# Editing a minibinder against a cyanobacterial WD40 repeat protein

The target is a WD40 repeat domain-containing protein from an unclassified Cyanobium, or possibly one domain of it: MALWQPDAAPGAQPLRAPTGSVGLVLAYAPFGDLLASGQMDRSLLLWPEAGQGRPWQFSGFPAKVRALAWSDQPGRLAPALAVASGDTVVLWQQRDRGERGWTPEPLLWHQRKVHDLAFAPGRPLLASASADGTVALWDSRGRLLQPLEGEGQGFQALAWRPDGLHLAAGGDQGRWWLWPVAVPGRERERRSGGAGFG

The starting design is an 88-residue minibinder: SKYTVEDLKNEKVLDKMMKDFRDDFNKNKDKMNEEDVKGYVRELREYLAMILKLPPKLKKKGEAWFMEMSAKLRPVMRGHIEKKMNEN

Here is the predicted structure of the unmutated complex.
């Protein structure tokens, strides 16, 4: 990975950070000066100091790390990070300063590949989309709140409205779904919108 | 898998499957290596895929069992992930 300094002189070399593997997905945390990188070698890299620090490497994921999402809500220190590797979602939370202060919470529900992750804007609420035909909703402690089903269709993509109260998901057969995610205790409405994106 | 979806539509068979899994997990939880953990995760996922095809009453029962077993397996999985973090 290469980092550019915006005020560098013409012809200046970028800062380069050795990764040792292909980076498949990158995401800056909304605060805390962290850059996350999901790697082909089944690792997650966290780069402190907006990518200028030494990377922290977390290994041992069951598959390539192809999906990341940062919460926009405050955590203990850094915002929470959700990571998808194969069928498994891992919620990473920093309890203490530094590399060793990160605690993983594996979240089990999905029986097939997780294709996308998204935190609801303004809420500590995570959605995960899977080929297993469900979108799972998780709270800030990693507890499953509800699986949302897609009538035999796998899910590929997620989008929250900016209000954090409506979730769209794209199906693998060209359909999309819209769920209102209202205050706790309200039923979520499914919408069969037809093939808008397929 | 030892059972089919049709087998699990019998509530006594579903109850037996859930009990046998729970008993085996409890017997081994303090001595699981990484491969053991992967095996339990795989089996849980296979049963969940079948449970989701069951009639509503049995589906609800199976989902509750899955959530119970997932919660019990989570700290064991966390421990193995953390161990790998420290091997670098």
């Amino acid at each position: 990975m290469a980092l550019w300094q915006p005020d560098a002189a013409p012809g200046a070399q970028p800062l380069r950070a050795p990764t040792g593997s292909v980076g498949l997905v990158l995401a800056y945390a909304p605060f805390g000066d962290l850059l996350a990188s999901g790697q082909m070698d089944r690792s997650l890299l966290l780069w402190p100091e907006a990518g200028q620090g030494r990377p922290w490497q977390f290994s041992g994921f069951p598959a390539k790390v192809r999906a990341l999402a940062w919460s926009d809500q405050p955590g203990r220190l850094a915002p929470a990070l959700a990571v998808a590797s194969g069928d498994t979602v891992v919620l990473w939370q920093q309890r203490d300063r530094g590399e060793r202060g990160w605690t993983p919470e594996p979240l089990l529900w999905h029986q097939r590949k997780v294709h996308d992750l998204a935190f609801a804007p303004g809420r500590p609420l995570l959605a995960s989309a899977s080929a297993d035909g469900t979108v799972a909703l998780w709270d800030s402690r990693g507890r499953l709140l509800q699986p949302l089903e897609g009538e035999g269709q796998g899910f590929q993509a997620l989008a929250w409205r900016p209000d954090g109260l409506h979730l769209a998901a794209g199906g693998d057969q060209g359909r999309w779904w819209l769920w209102p995610v209202a205050v706790p205790g309200r039923e979520r409405e499914r919408r069969s919108g037809g093939a808008g994106f397929g | 898998s030892k059972y089919t979806v049709e087998d699990l539509k019998n509530e006594k068979v579903l109850d037996k499957m859930m009990k046998d899994f729970r008993d085996d997990f409890n017997k081994n939880k303090d001595k699981m290596n990484e491969e053991d953990v992967k095996g339990y995760v795989r089996e849980l996922r296979e049963y969940l895929a079948m449970i989701l095809k069951l009639p509503p009453k049995l589906k609800k029962k199976g989902e509750a069992w899955f959530m119970e077993m997932s919660a019990k397996l989570r700290p064991v999985m966390r421990g193995h992930i953390e161990k790998k973090m420290n091997e670098n």

The site spans several target strands and loops. Binder helix 3 meets target Leu108, Trp109 and Gln111, while helix 4 runs along the target stretch from Pro104 to Trp109. All structures and binding effects described here are computed, and none has been measured. Each candidate is compared with the baseline, the best design up to that point.

## The two ends of helix 4

R78H+K84E ranks far worse than the starting design. Binder Arg78 originally lies against target Pro104 and forms a salt bridge with Glu105, and binder Lys84 touches target Gly60. The candidate cannot be placed reliably on the target. Removing positive charge near a target glutamate is a plausible cause, although the two edits are not separated.

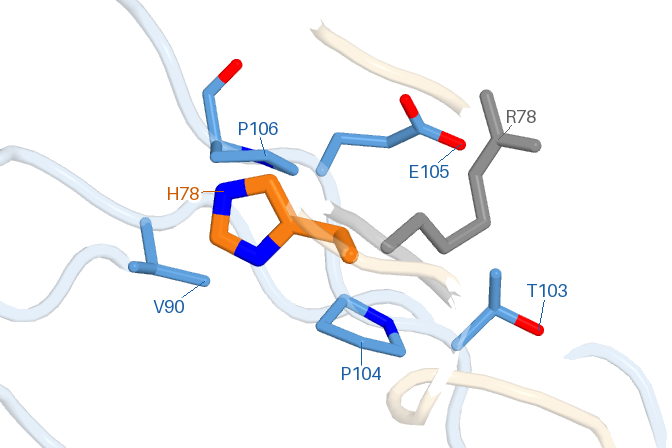
R78H is laid onto the earlier pose near target Pro104, Glu105 and Pro106, with the old side chain gray, the new one orange and target residues blue. Here and below, any dashes link polar atoms that lie close in one sampled model; the text follows the consensus of the predictions, so the two can differ.

F66R is predicted to be neutral and is not kept. Binder Phe66 rests on target Leu108 and Trp109, whereas the arginine only grazes target Leu144. The binder shifts: its Arg45 leaves target Asp87 and Thr88, its Val41 and Arg45 reach target Trp109, and its Lys38 pairs with Asp87. These gains may offset the loss of the aromatic ring.

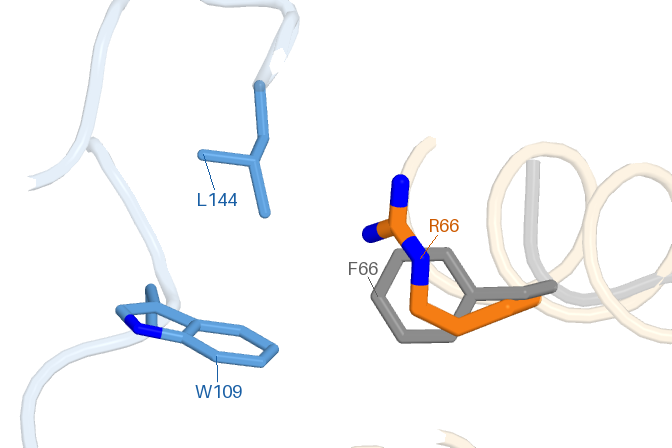
F66R is shown beside target Trp109 and Leu144, with the old binder laid onto the new pose.

## Helix 3 and the adjoining face of helix 4

L52M is a better predicted binder and becomes the baseline. The methionine keeps the leucine's contact with target Trp109 and also reaches target Glu149. A longer, more flexible hydrophobic side chain seems to suit this edge of the site.

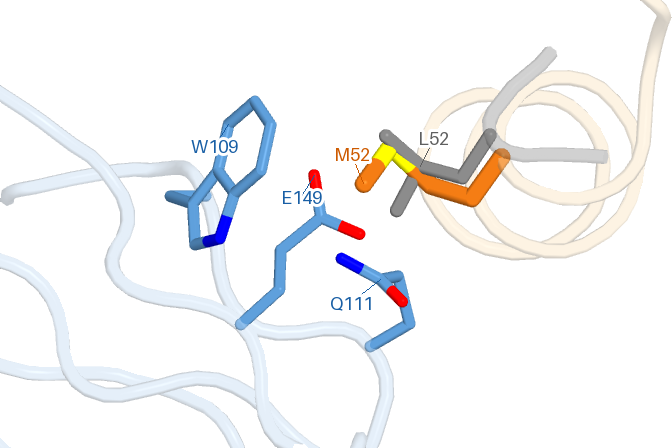
L52M is shown with target Trp109, Gln111 and Glu149.

E34V comes out far behind in the prediction. Binder Glu34, in helix 3, has no consistent contact with the target, yet the valine candidate has no reliable binding pose. The contacts do not explain this result.

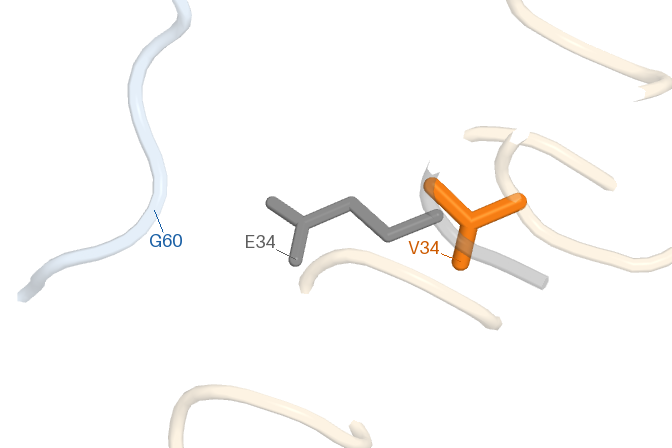
E34V is shown with target Gly60.

A49R+F66D is predicted to be strongly deleterious. Binder position 49 touches target Gln111 both as alanine and as arginine, but Asp66 retains only a marginal contact with target Trp109. Binder Met52, Glu63 and Ile81 also lose packing. Since arginine is tolerated at position 66, loss of the ring alone is an unlikely explanation; the aspartate, the bulkier residue at 49, or both may be responsible.

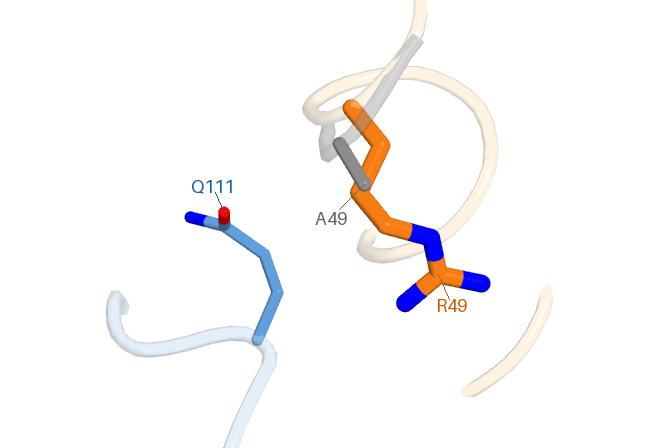
A49R appears next to target Gln111.

A49S+E82M ranks better, and both edits join Met52 in the baseline. The partners are unchanged: binder residue 49 touches target Gln111, and residue 82 touches target Pro104. Methionine may match the nonpolar proline ring better than glutamate does, but neither edit can be credited individually.

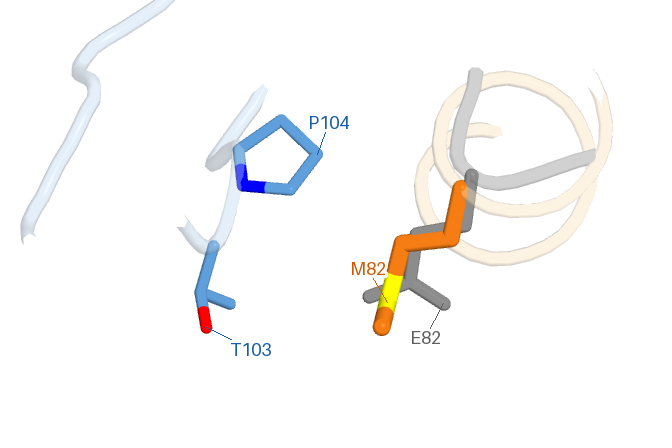
E82M is shown beside target Thr103 and Pro104.

R45L+S49N is a much poorer predicted binder. Binder Arg45 hydrogen-bonds to target Thr88 and to the backbone of target Asp87 and His110. The leucine side chain cannot make these bonds and rests on target Trp109 instead, while binder Asn49 scarcely reaches target Gln111. The lost polar network probably matters, though the asparagine may contribute.

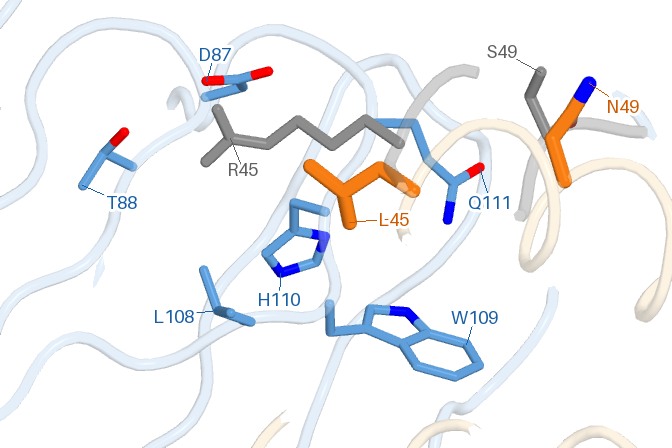
R45L+S49N is shown among target Asp87, Thr88, Trp109, His110 and Gln111.

M52P+S70L ranks worse. The binder adopts a different pose, in which its residue 52 exchanges target Trp109 and Glu149 for a faint contact with Arg100, and its residue 70 moves from target Leu108 to Pro106. Proline may distort helix 3, or the larger leucine may force the rearrangement.

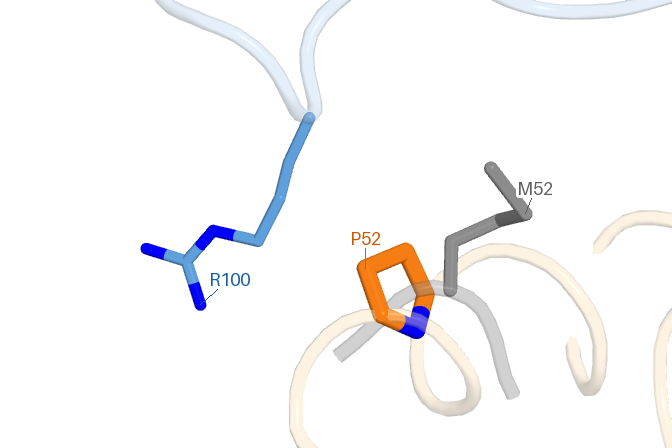
M52P is shown near target Arg100, with the old binder laid onto the new pose.

With R74I, the candidate falls far behind in the prediction. In the baseline, binder Arg74 forms a salt bridge with target Glu105 and hydrogen-bonds to the backbone of target Pro106 and Gly142. Isoleucine offers only nonpolar contact with target Pro106 and Leu108, and binder Ser49 and Met52 lose packing as well. This spot appears to need a long, charged hydrogen-bond donor.

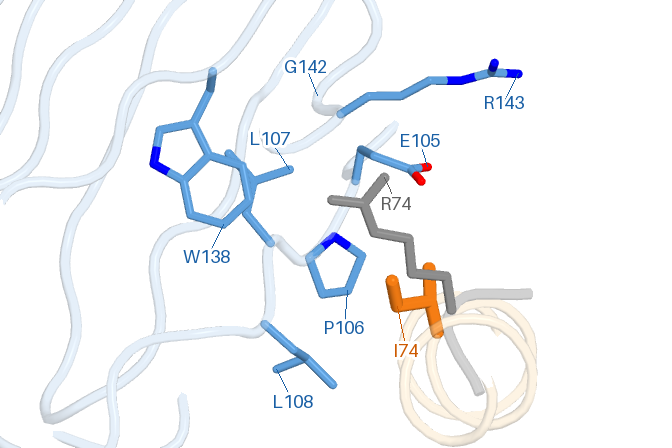
R74I is shown among target Glu105, Pro106, Leu108 and Gly142.

## The surfaces around target Trp109 and Pro104

S49L is predicted to be beneficial and is carried forward. Where the serine touches target Gln111, the leucine lies against target Trp109, Pro147 and Glu149. The pose shifts, bringing binder Val41 and Arg45 onto Trp109 and binder Arg42 onto Gln111. Arg45 gives up target Asp87 and Thr88 and now bonds to target Asp132 and Thr134. The gain plausibly comes from fuller packing around the tryptophan, with the arginine still finding polar partners.

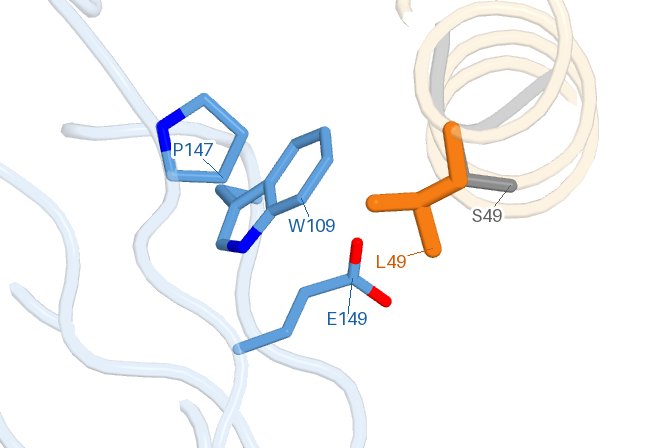
S49L is shown with target Trp109, Pro147 and Glu149, with the old binder laid onto the new pose.

M82I ranks about the same, so the baseline keeps methionine. Both side chains rest on target Pro104, which suggests that the exact hydrophobic shape matters little here.

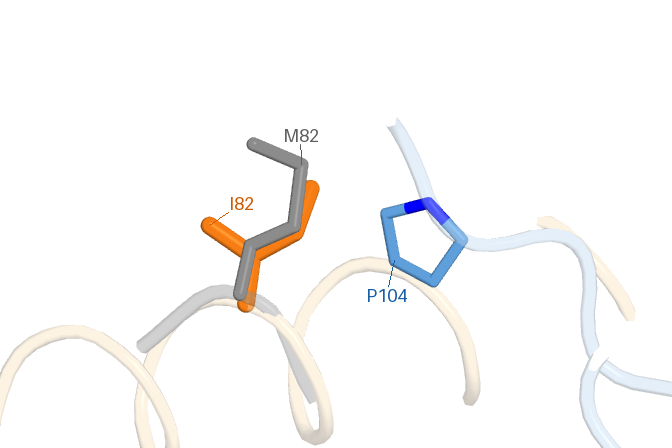
M82I appears beside target Pro104.

R45P+L49F ranks far worse. No dependable pose remains. Proline removes the side chain that forms a salt bridge with target Asp132 and hydrogen-bonds to its backbone and to Thr134, and it may also bend helix 3. Phenylalanine may be too bulky for the space that binder Leu49 fills, but its own effect is unresolved.

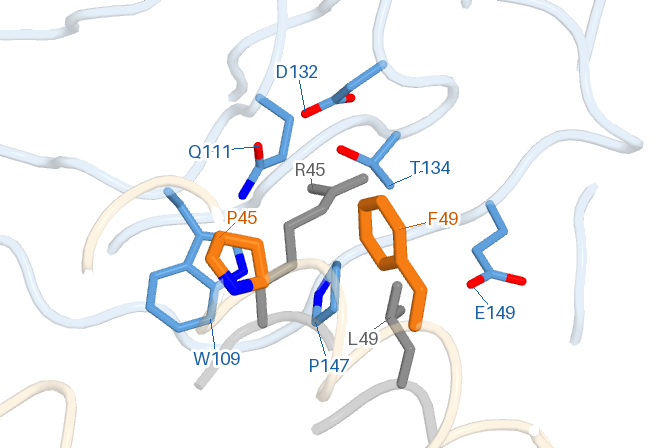
R45P+L49F is shown with target Trp109, Asp132, Thr134, Pro147 and Glu149.

L49E is a poorer predicted binder. The glutamate gains a salt bridge with target Arg112 but gives up the leucine's packing on target Trp109, Pro147 and Glu149. As the pose shifts, binder Arg45 returns to target Asp87 and Thr88, and both it and binder Val41 leave Trp109. The new ion pair apparently does not repay the lost packing.

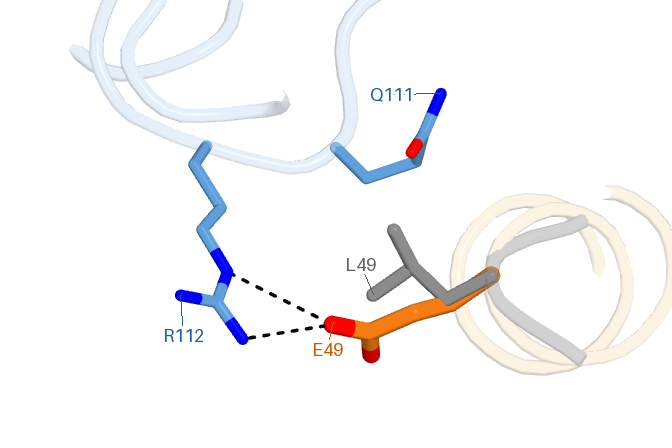
L49E is shown near target Gln111 and Arg112, with the old binder laid onto the new pose.

## The middle of the two contact helices

M77D is predicted to be highly deleterious. Both side chains sit against target Pro106 and Leu108, and binder Arg74 moves its packing from Leu108 to Pro106. With the partners of residue 77 unchanged, the likely cost is chemical: a carboxylate must shed water to lie on a nonpolar surface that offers it little in return.

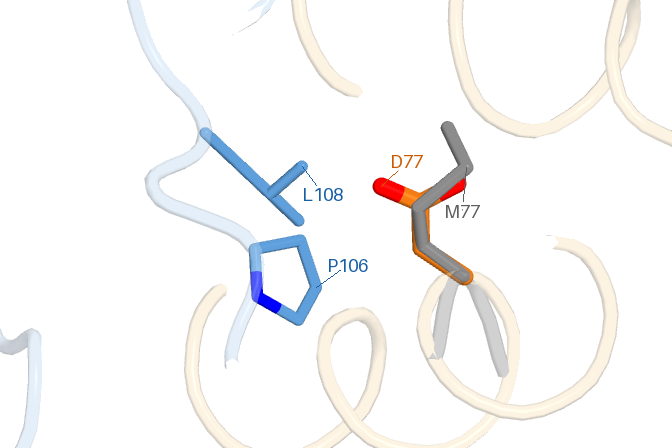
M77D is shown against target Pro106 and Leu108.

R45V+R78S comes out far behind in the prediction. Binder Val45 still touches target Trp109 and Gln111 but makes no bonds to Asp132 or Thr134. Binder Ser78 gains a hydrogen bond to the backbone of target Pro104 and loses the salt bridge with Glu105. Each edit removes an ion pair, and either or both could account for the drop.

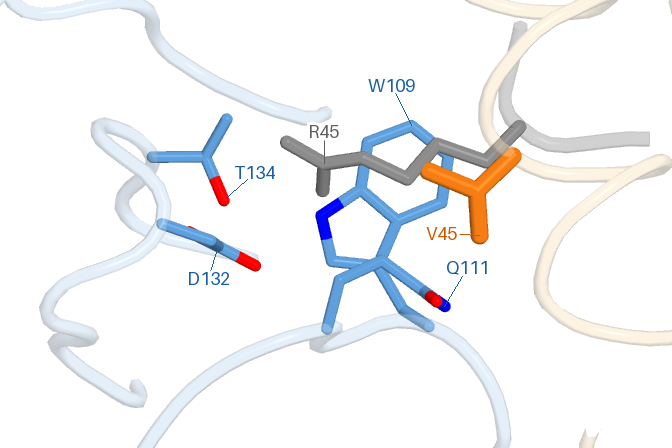
R45V is shown with target Trp109, Gln111, Asp132 and Thr134.

R42H+L49G ranks worse. Binder His42 loses the arginine's contact with target Gln111, and Gly49, lacking a side chain, only brushes that residue. The binder shifts, its Val41 and Arg45 leave target Trp109, and Arg45 goes back to target Asp87 and Thr88. The resemblance to L49E suggests that Leu49 supports the baseline pose, although His42 may share in the loss.

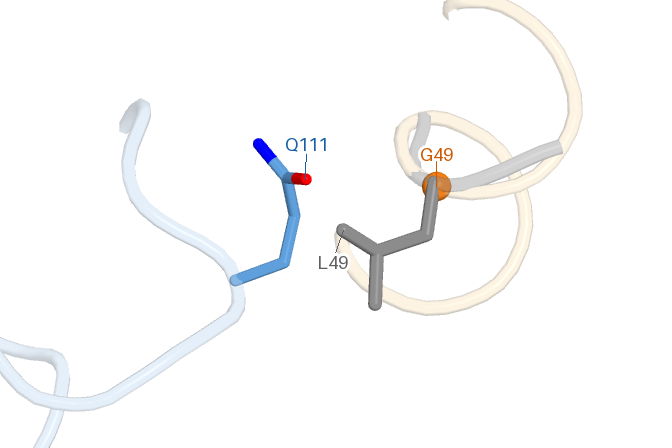
L49G is shown near target Gln111, with the old binder laid onto the new pose.

## The edge from target Leu144 to Glu149

L49V yields a much poorer predicted binder. The shorter valine loses target Trp109 and Pro147 and hardly reaches Glu149. Binder Arg45 also loses its hydrogen bond to target Thr134, and binder Met52 its contact with Pro147. Reach and shape therefore seem to matter beyond hydrophobicity, though the contacts do not clearly explain why valine fares worse than glutamate.

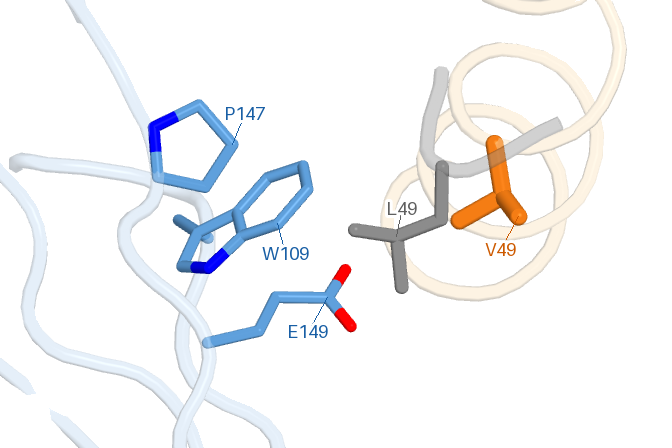
L49V is shown with target Trp109, Pro147 and Glu149.

A64K+M67Q is predicted to be neutral and is not adopted. Binder position 64 has no lasting target contact in either form. Binder Met67 has none in the baseline either, while Gln67 hydrogen-bonds to the backbone of target Leu144. That bond may simply replace one made with water.

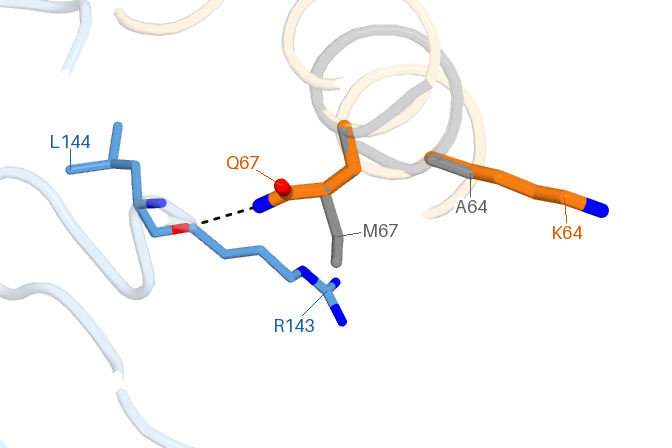
A64K+M67Q is shown near target Arg143 and Leu144.

## The interface as a whole

The best design carries A49L+L52M+E82M, with Leu49 reached by way of serine. It ranks far better than the starting design, and its interface is predicted with confidence.

Its sequence is: SKYTVEDLKNEKVLDKMMKDFRDDFNKNKDKMNEEDVKGYVRELREYLLMIMKLPPKLKKKGEAWFMEMSAKLRPVMRGHIMKKMNEN

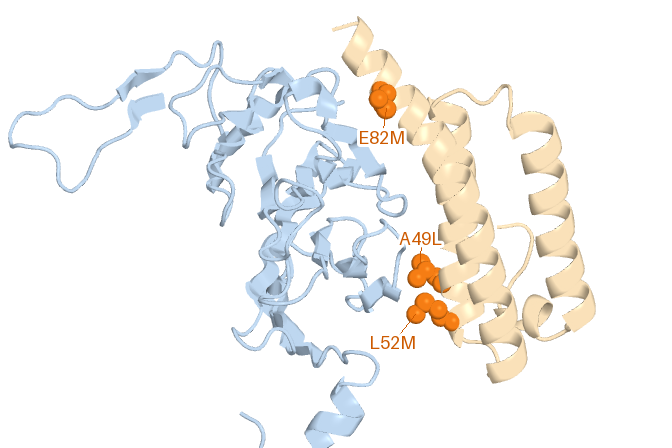
The final complex is shown with the target pale blue, the binder pale orange and the side chains that differ from the start as orange spheres.

The predictions favor hydrophobic packing flanked by arginines. On binder helix 3, leucine is the preferred residue among those tried at 49, covering target Trp109 and Pro147 together with binder Leu48, with Val41 and Met52 on either side. On helix 4, position 77 appears to need a nonpolar side chain against target Pro106 and Leu108, and methionine or isoleucine serves at 82 against target Pro104. Binder Arg74, which pairs with target Glu105 and bonds to the target backbone, has the clearest support among the charged residues. Binder Arg45, facing target Asp132, and Arg78, facing Glu105, also look worth keeping, although that evidence comes from paired edits.

Binder positions 64 and 67 tolerate the changes tried, and 66 accepts arginine. The predictions disfavor acidic residues at binder positions 49 and 77, valine at 34 or 49, and candidates that remove arginine at 45, 74 or 78 or place proline in helix 3.